Client: The target is an archaeal HTH gntR-type domain-containing protein, or possibly one domain of it: MTNHTLHDGLDLKKEILKLAEKKGKIVTTSEIATEFKISWNTAEKALLELTIDNKIERLKKAGVNLWILK

The starting binder is a nanobody: DVQLVESGGGLVQPGGSLRLSCAASGDTSRILLMGWYRQAPGKQRELVATILNGGLALYADSVKGRFTISRDNAKNTVYLQMNSLRPEDTAVYYCNAEVLLRSGVLVEYWGQGTLVTVSS

Predicted structure:
């Protein structure tokens, strides 16, 4: 199944999890925004939703949110 | 079950360079990031640089442009290239790794430290 758009909330969240796995289970908001060509705020919102869903965990380091795939 | 061994510390003149190495051994498959902290006498340990599994590097403001962190994934070794060293860079430098246990708990592992002295 090919994703229709990167702005579909379900497709975006699934793609974020796939990227995090590929990147060794840890990513930044900026990496997500760049990879999917979305705003930083859109990326941050999706990452926060994944945190609420218990799929990822936030760790702050050097002033940057790091997102860890559970 | 991760062990970290630092090397490369020593005495260097201001403006000089050193390269620190940190070799990780043991159960390294779940390391999420590795990095360097430093502690000068009478000061708290502070983050210097960290490198994520994906290769992204983060730096403390005080070392940006002078220090470069890198990783050799094949050797499970992280390097800190320190250029334009200043007396205030004098500290014990500690390698750090953060590991995600299967339980979901994040744990830190530390090396024993390597001393860097920048003579004034």
């Amino acid at each position: 199944m090919t994703n229709h758009t990167l702005h579909d909330g379900l497709d975006l969240k699934k793609e974020i999890l796939k990227l995090a796995e590929k990147k060794g289970k840890i990513v930044t908001t900026s990496e997500i925004a760049t990879e999917f060509k979305i705003s930083w705020n859109t990326a941050e919102k999706a990452l926060l939703e994944l945190t609420i869903d218990n799929k990822i965990e936030r760790l702050k380091k050097a002033g940057v949110n790091l997102w860890i795939l559970k | 079950d991760v062990q970290l061994v630092e090397s490369g510390g020593g005495l260097v003149q201001p403006g000089g360079s050193l390269r620190l190495s940190c070799a990780a051994s043991g159960d390294t498959s779940r390391i999420l990031l590795m990095g360097w902290y430093r502690q000068a006498p009478g000061k708290q340990r502070e983050l210097v640089a960290t490198i994520l599994n994906g290769g992204l590097a983060l730096y403390a403001d005080s070392v940006k442009g002078r220090f470069t962190i890198s990783r050799d994934n094949a050797k499970n070794t992280v390097y800190l290239q320190m250029n334009s060293l200043r007396p205030e860079d004098t500290a014990v430098y500690y390698c750090n790794a953060e590991v995600l246990l299967r339980s979901g708990v994040l744990v830190e592992y530390w090396g024993q430290g390597t001393l860097v002295t920048v003579s004034s």

How does it sit on the target?

Consultant: All structures and binding outcomes here are computed, not measured in a lab. Numbering runs sequentially along each chain, without an antibody scheme.

The nanobody covers a largely hydrophobic patch on the target's strands. Its Leu52 rests on target Ile26 and Leu66, its Leu58 on Val64, and its Leu32 and Leu106 on Ile68. Target Lys61 is surrounded by binder Leu33 and Leu47, a hydrogen bond from Tyr37 and a salt bridge from Glu98.

Client: Is the first round, L52Y with E108M, favourable or unfavourable for binding?

Consultant: Unfavourable, as predicted. Binder Leu52, in CDR2, fits against target Ile26 and Leu66, while Glu108 in CDR3 only grazes target Lys61. The variant has no reliable pose. Tyrosine may be too bulky, but either substitution could be responsible.

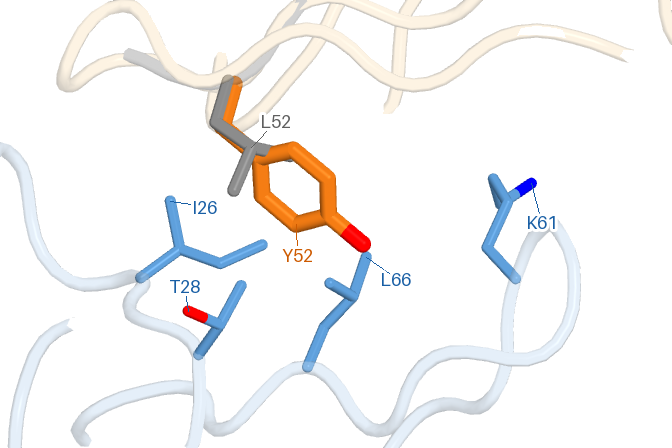
L52Y overlaid on the earlier pose near target Ile26 and Leu66, with the old side chain gray, the new one orange and target residues blue. Throughout, dashed lines are the polar contacts of just the one model drawn; the text counts only contacts that most of the models share.

Client: Does N53V strengthen the binder's hold?

Consultant: Yes, it strengthens predicted binding and becomes the parent sequence. In CDR2, Asn53 hydrogen-bonds to the backbone of target Gly24; valine gives up that bond but stays against the glycine. Binder Leu58 gains target Leu66 and binder Leu100 gains Ile68, although the binder's Leu33, Gly54 and Leu56 each lose a contact. The nanobody may settle better onto the hydrophobic patch.

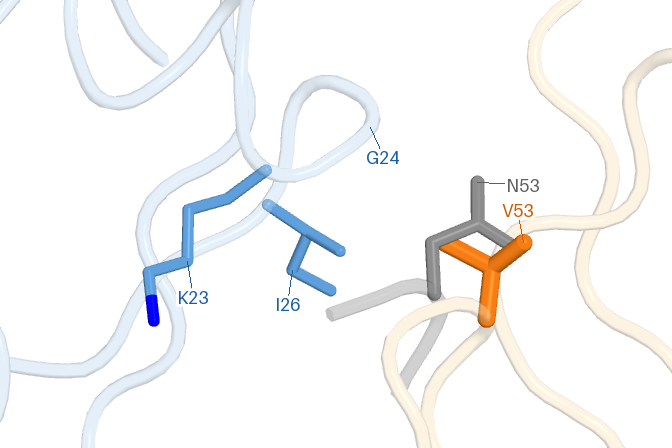
N53V beside target Lys23, Gly24 and Ile26.

Client: With V53Y and L58Y, is binding stronger or weaker?

Consultant: Much weaker in the prediction, with no dependable pose. Binder Val53 lies against target Gly24, and binder Leu58 against Val64 and Leu66. Aromatic rings could crowd either spot.

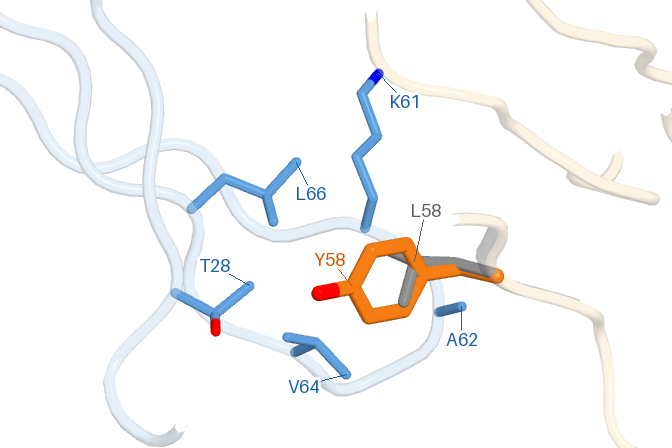
L58Y overlaid on the earlier pose near target Val64 and Leu66.

Client: Is L33E worse at binding than the parent sequence?

Consultant: Yes, it is predicted to be far worse and cannot be placed confidently. Leu33, in CDR1, only brushes target Ile26, Leu59, Lys61 and Leu66. Those surroundings are mostly nonpolar, so burying a carboxylate is probably costly despite the nearby lysine.

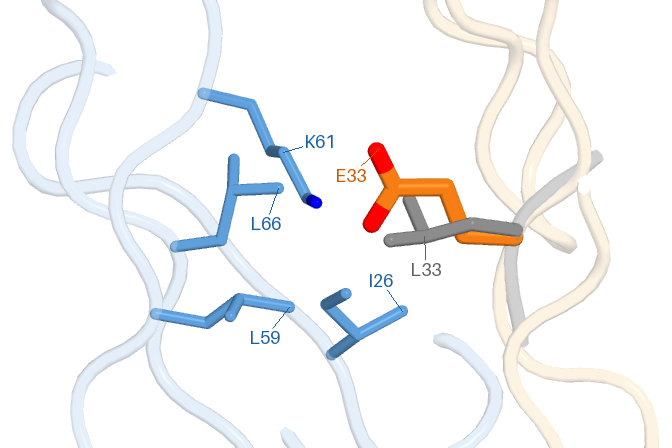
L33E overlaid on the earlier pose among target Ile26, Leu59, Lys61 and Leu66.

Client: Does L52Q make a stronger binder or a weaker one?

Consultant: A weaker one, as modelled. The pose changes: the glutamine leaves target Ile26 and Leu66 to lie against target Arg58 and hydrogen-bond to its backbone. A polar amide seems a poor match for the original hydrophobic site.

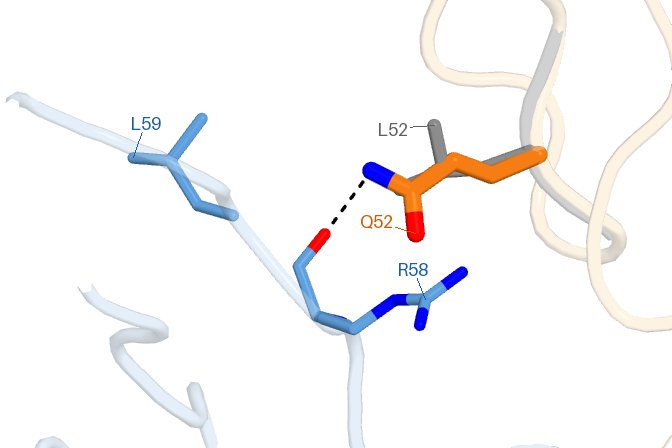
L52Q near target Arg58 and Leu59, with the old binder overlaid on the new pose.

Client: Is L58V with E98D favourable?

Consultant: The prediction is strongly unfavourable, and no clear pose emerges. Both side chains get shorter, so binder position 58 may no longer reach target Val64 and Leu66, or position 98, in CDR3, may miss target Lys61. Their effects cannot be separated.

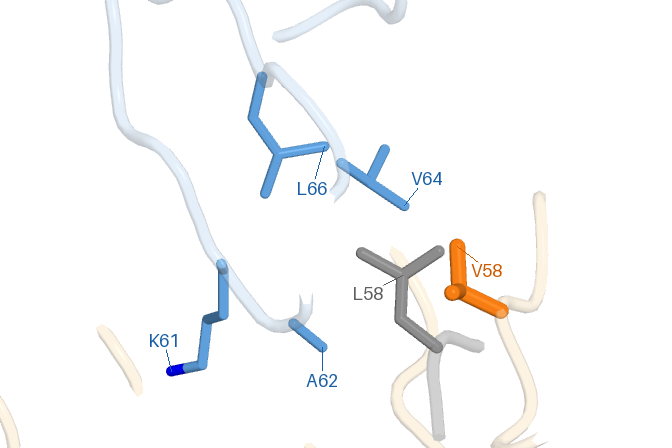
L58V near target Val64 and Leu66.

Client: Does L32A tighten the hold?

Consultant: No, predicted binding gets much weaker. Leu32, in CDR1, spans target Ile26 and Ile68, whereas alanine reaches only Ile26. Binder Leu106 also loses target Leu59. Bridging the two isoleucines apparently takes a larger side chain.

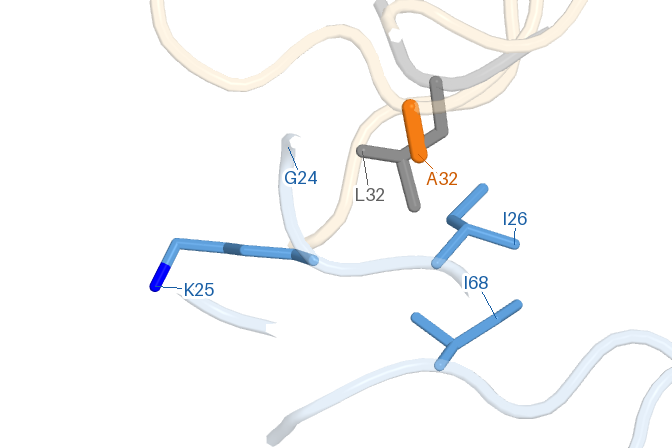
L32A beside target Ile26 and Ile68.

Client: And L32R with L33K: stronger or weaker?

Consultant: Much weaker by prediction, without a settled pose. Two positive charges replace leucines facing target Ile26 and its hydrophobic neighbours. Burying them is probably costly, and target Lys25 and Lys61 may repel them.

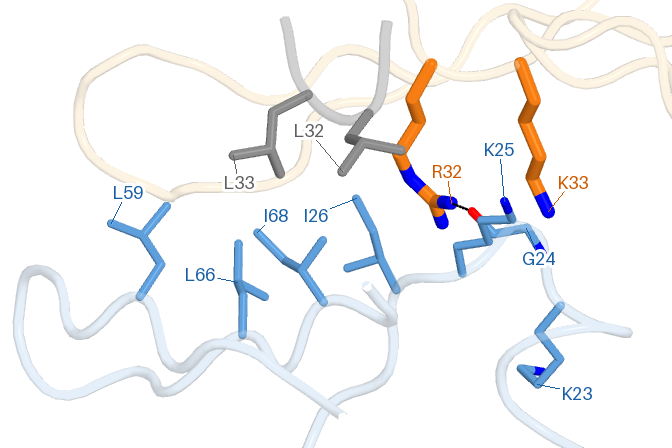
L32R and L33K near target Lys25, Ile26, Leu59 and Ile68.

Client: Does L52M bind worse than the parent sequence?

Consultant: Yes, far worse as computed, with no trustworthy pose. Methionine is hydrophobic too, so the contacts do not explain so large a drop. Target Ile26 and Leu66 may prefer leucine's branched shape.

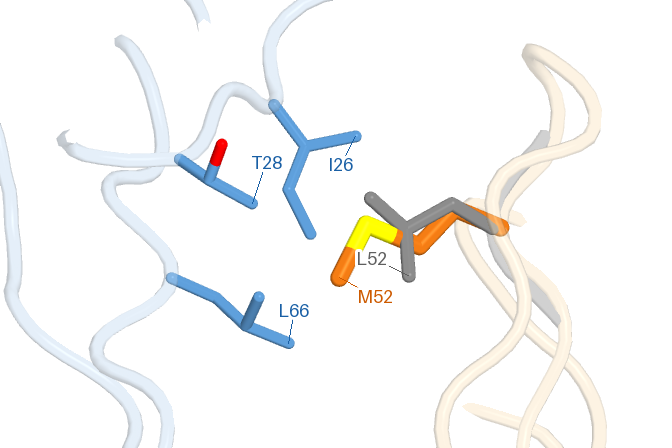
L52M overlaid on the earlier pose near target Ile26, Thr28 and Leu66.

Client: Which describes L56I with A57P, a stronger binder or a weaker one?

Consultant: A much weaker one is predicted, and its placement is uncertain. In CDR2, Leu56 touches target Thr28, while Ala57 has no lasting contact. Proline might distort the backbone, though this round does not isolate it.

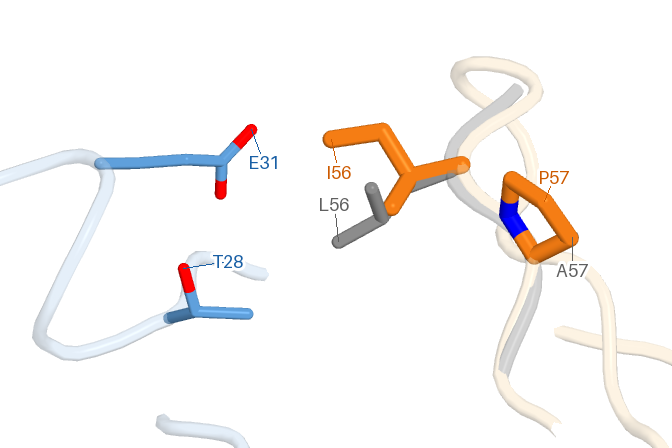
L56I and A57P overlaid on the earlier pose near target Thr28 and Glu31.

Client: Is V53R with L56I favourable or unfavourable?

Consultant: Very unfavourable in the prediction. The two positions leave target Gly24 and Thr28 for a different pose. Binder Arg53 hydrogen-bonds to the target's Asn54 and the backbone of its Thr51 and Ile52, while binder Ile56 meets target Glu57. Arginine may fit the original site poorly, and new hydrogen bonds need not mean a better interface.

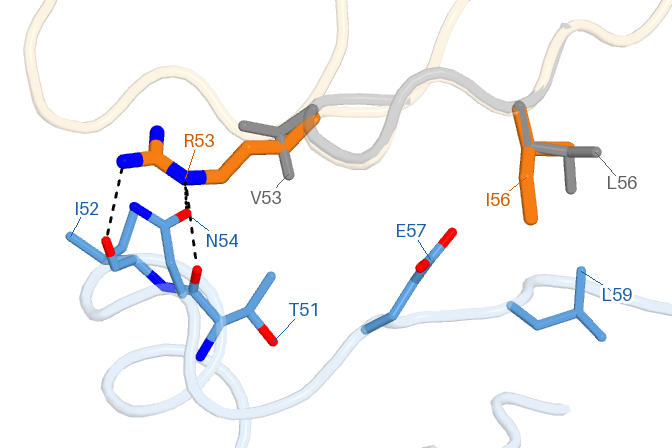
V53R and L56I near target Thr51, Ile52, Asn54 and Glu57, with the old binder overlaid on the new pose.

Client: Does V53W strengthen binding?

Consultant: No, modelled binding falls sharply. Valine sits against target Gly24, but tryptophan finds no stable contact. Together with the tyrosine and arginine variants, this suggests that the site suits a small side chain.

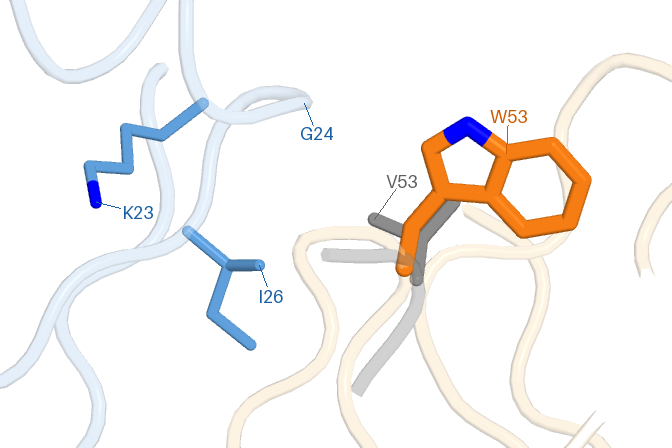
V53W near target Lys23, Gly24 and Ile26.

Client: Is binding stronger or weaker with E98A?

Consultant: Weaker, as predicted. The salt bridge to target Lys61 disappears, and alanine seems too short to offer anything in exchange. Binder Leu58 also loses target Leu66.

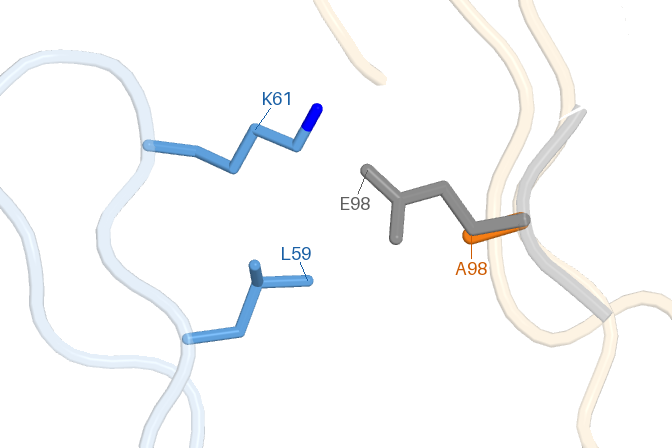
E98A near target Leu59 and Lys61.

Client: Is L100M worse than the parent sequence?

Consultant: No, their predicted binding is comparable. Either side chain at this CDR3 position rests on target Ile68, which suggests some tolerance of shape. Binder Leu33 regains target Lys61, but the substitution is not kept.

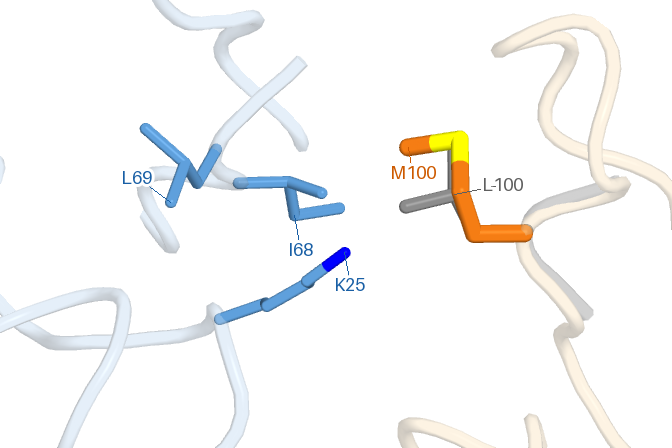
L100M beside target Lys25, Ile68 and Leu69.

Client: Does E98L give a stronger binder or a weaker one?

Consultant: A stronger one by prediction, and it joins N53V in the parent sequence. Leucine trades the salt bridge with target Lys61 for contact with target Leu59. Binder Leu33 picks up Lys61, while the binder's Leu58, Leu100 and Leu106 each lose a contact. Given the alanine result, removing the charge seems to pay only when the replacement reaches the hydrophobic surface.

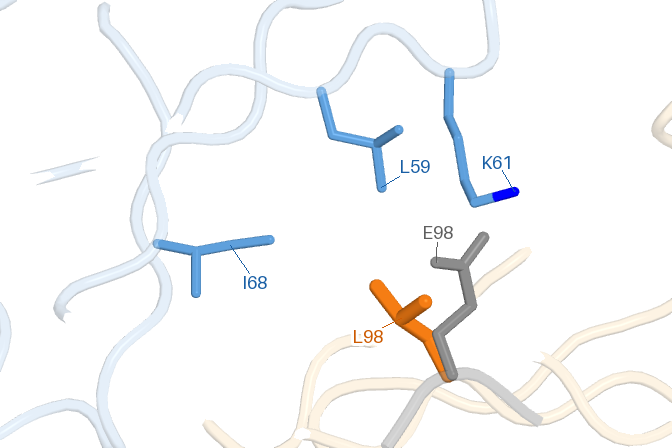
E98L near target Leu59, Lys61 and Ile68.

Client: Is L56I with V99T favourable for binding?

Consultant: Favourable, as modelled, and both enter the parent sequence. Binder Leu56 by now touches target Thr28 and Glu31; isoleucine keeps only Glu31. Position 99, in CDR3, has no persistent contact before or after. Binder Leu32 gains target Lys25, and binder Leu33 loses Lys61. These shifts do not clearly explain the gain, and neither substitution can take the credit alone.

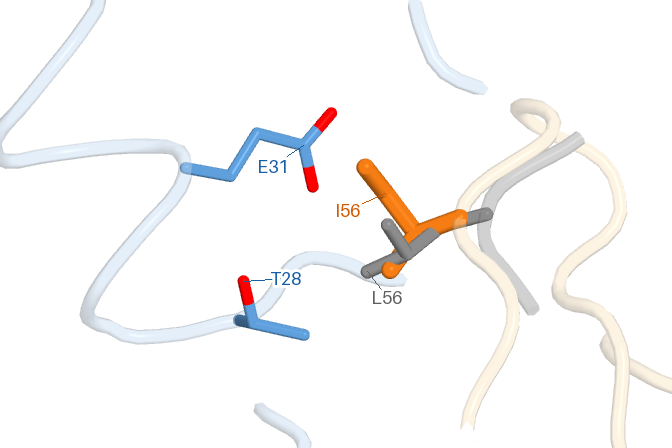
L56I beside target Thr28 and Glu31.

Client: Does L32D improve the hold?

Consultant: No, binding is expected to be much weaker, and no convincing pose remains. Binder Leu32 lies across target Lys25, Ile26 and Ile68. A short, charged aspartate probably cannot cover the isoleucines, whatever attraction the lysine offers.

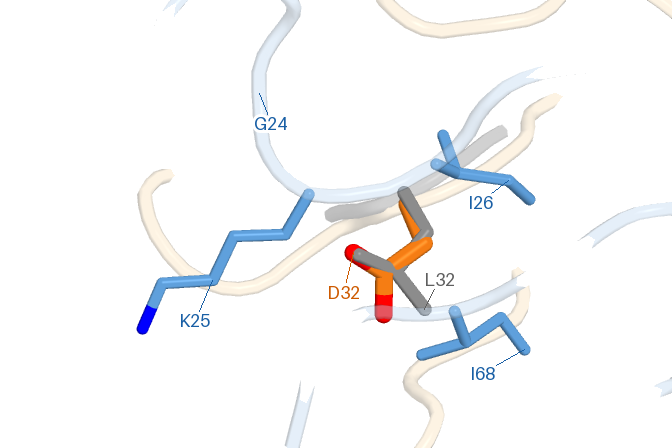
L32D overlaid on the earlier pose near target Lys25, Ile26 and Ile68.

Client: And G104W: stronger or weaker?

Consultant: Weaker in the prediction. Gly104, in CDR3, hydrogen-bonds through its backbone to target Lys70; tryptophan leans on that lysine instead. Binder Leu33 regains target Lys61, but binder Leu32 loses Lys25. Glycine may permit a loop shape that favours the bond.

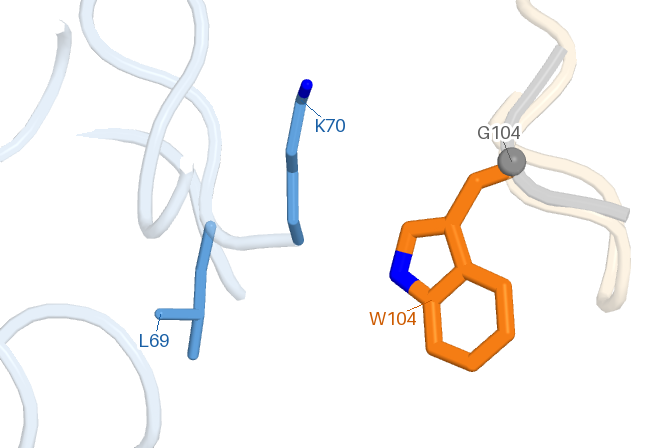
G104W beside target Leu69 and Lys70.

Client: Which design comes out best overall?

Consultant: The one carrying N53V, L56I, E98L and V99T: DVQLVESGGGLVQPGGSLRLSCAASGDTSRILLMGWYRQAPGKQRELVATILVGGIALYADSVKGRFTISRDNAKNTVYLQMNSLRPEDTAVYYCNALTLLRSGVLVEYWGQGTLVTVSS

It is predicted to bind far better than the start, with moderate confidence in the interface.

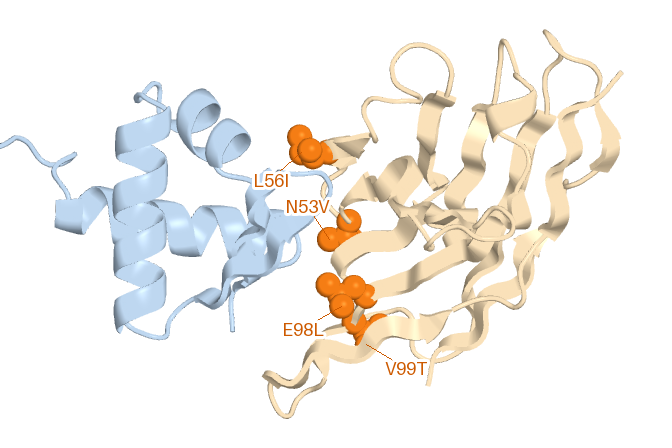
The final complex, with the target pale blue, the binder pale orange and side chains that differ from the start as orange spheres.

Client: So what does this target want from a binder?

Consultant: The predictions favour aliphatic side chains over its strands: binder Leu32 on target Ile26 and Ile68, Leu52 on Ile26 and Leu66, Leu58 on Val64 and Leu66, and Leu106 on Ile68. They also favour a compact valine at binder position 53, leucine at 98, glycine at 104, and Ile56 together with Thr99. Target Lys61 still has polar partners in binder Tyr37 and Glu108, which now supplies the salt bridge, with Leu47 alongside.

They argue against charge at binder positions 32 and 33, alanine at 32 or 98, bulky residues at 53 or 104, and replacing Leu52, even with something as similar as methionine.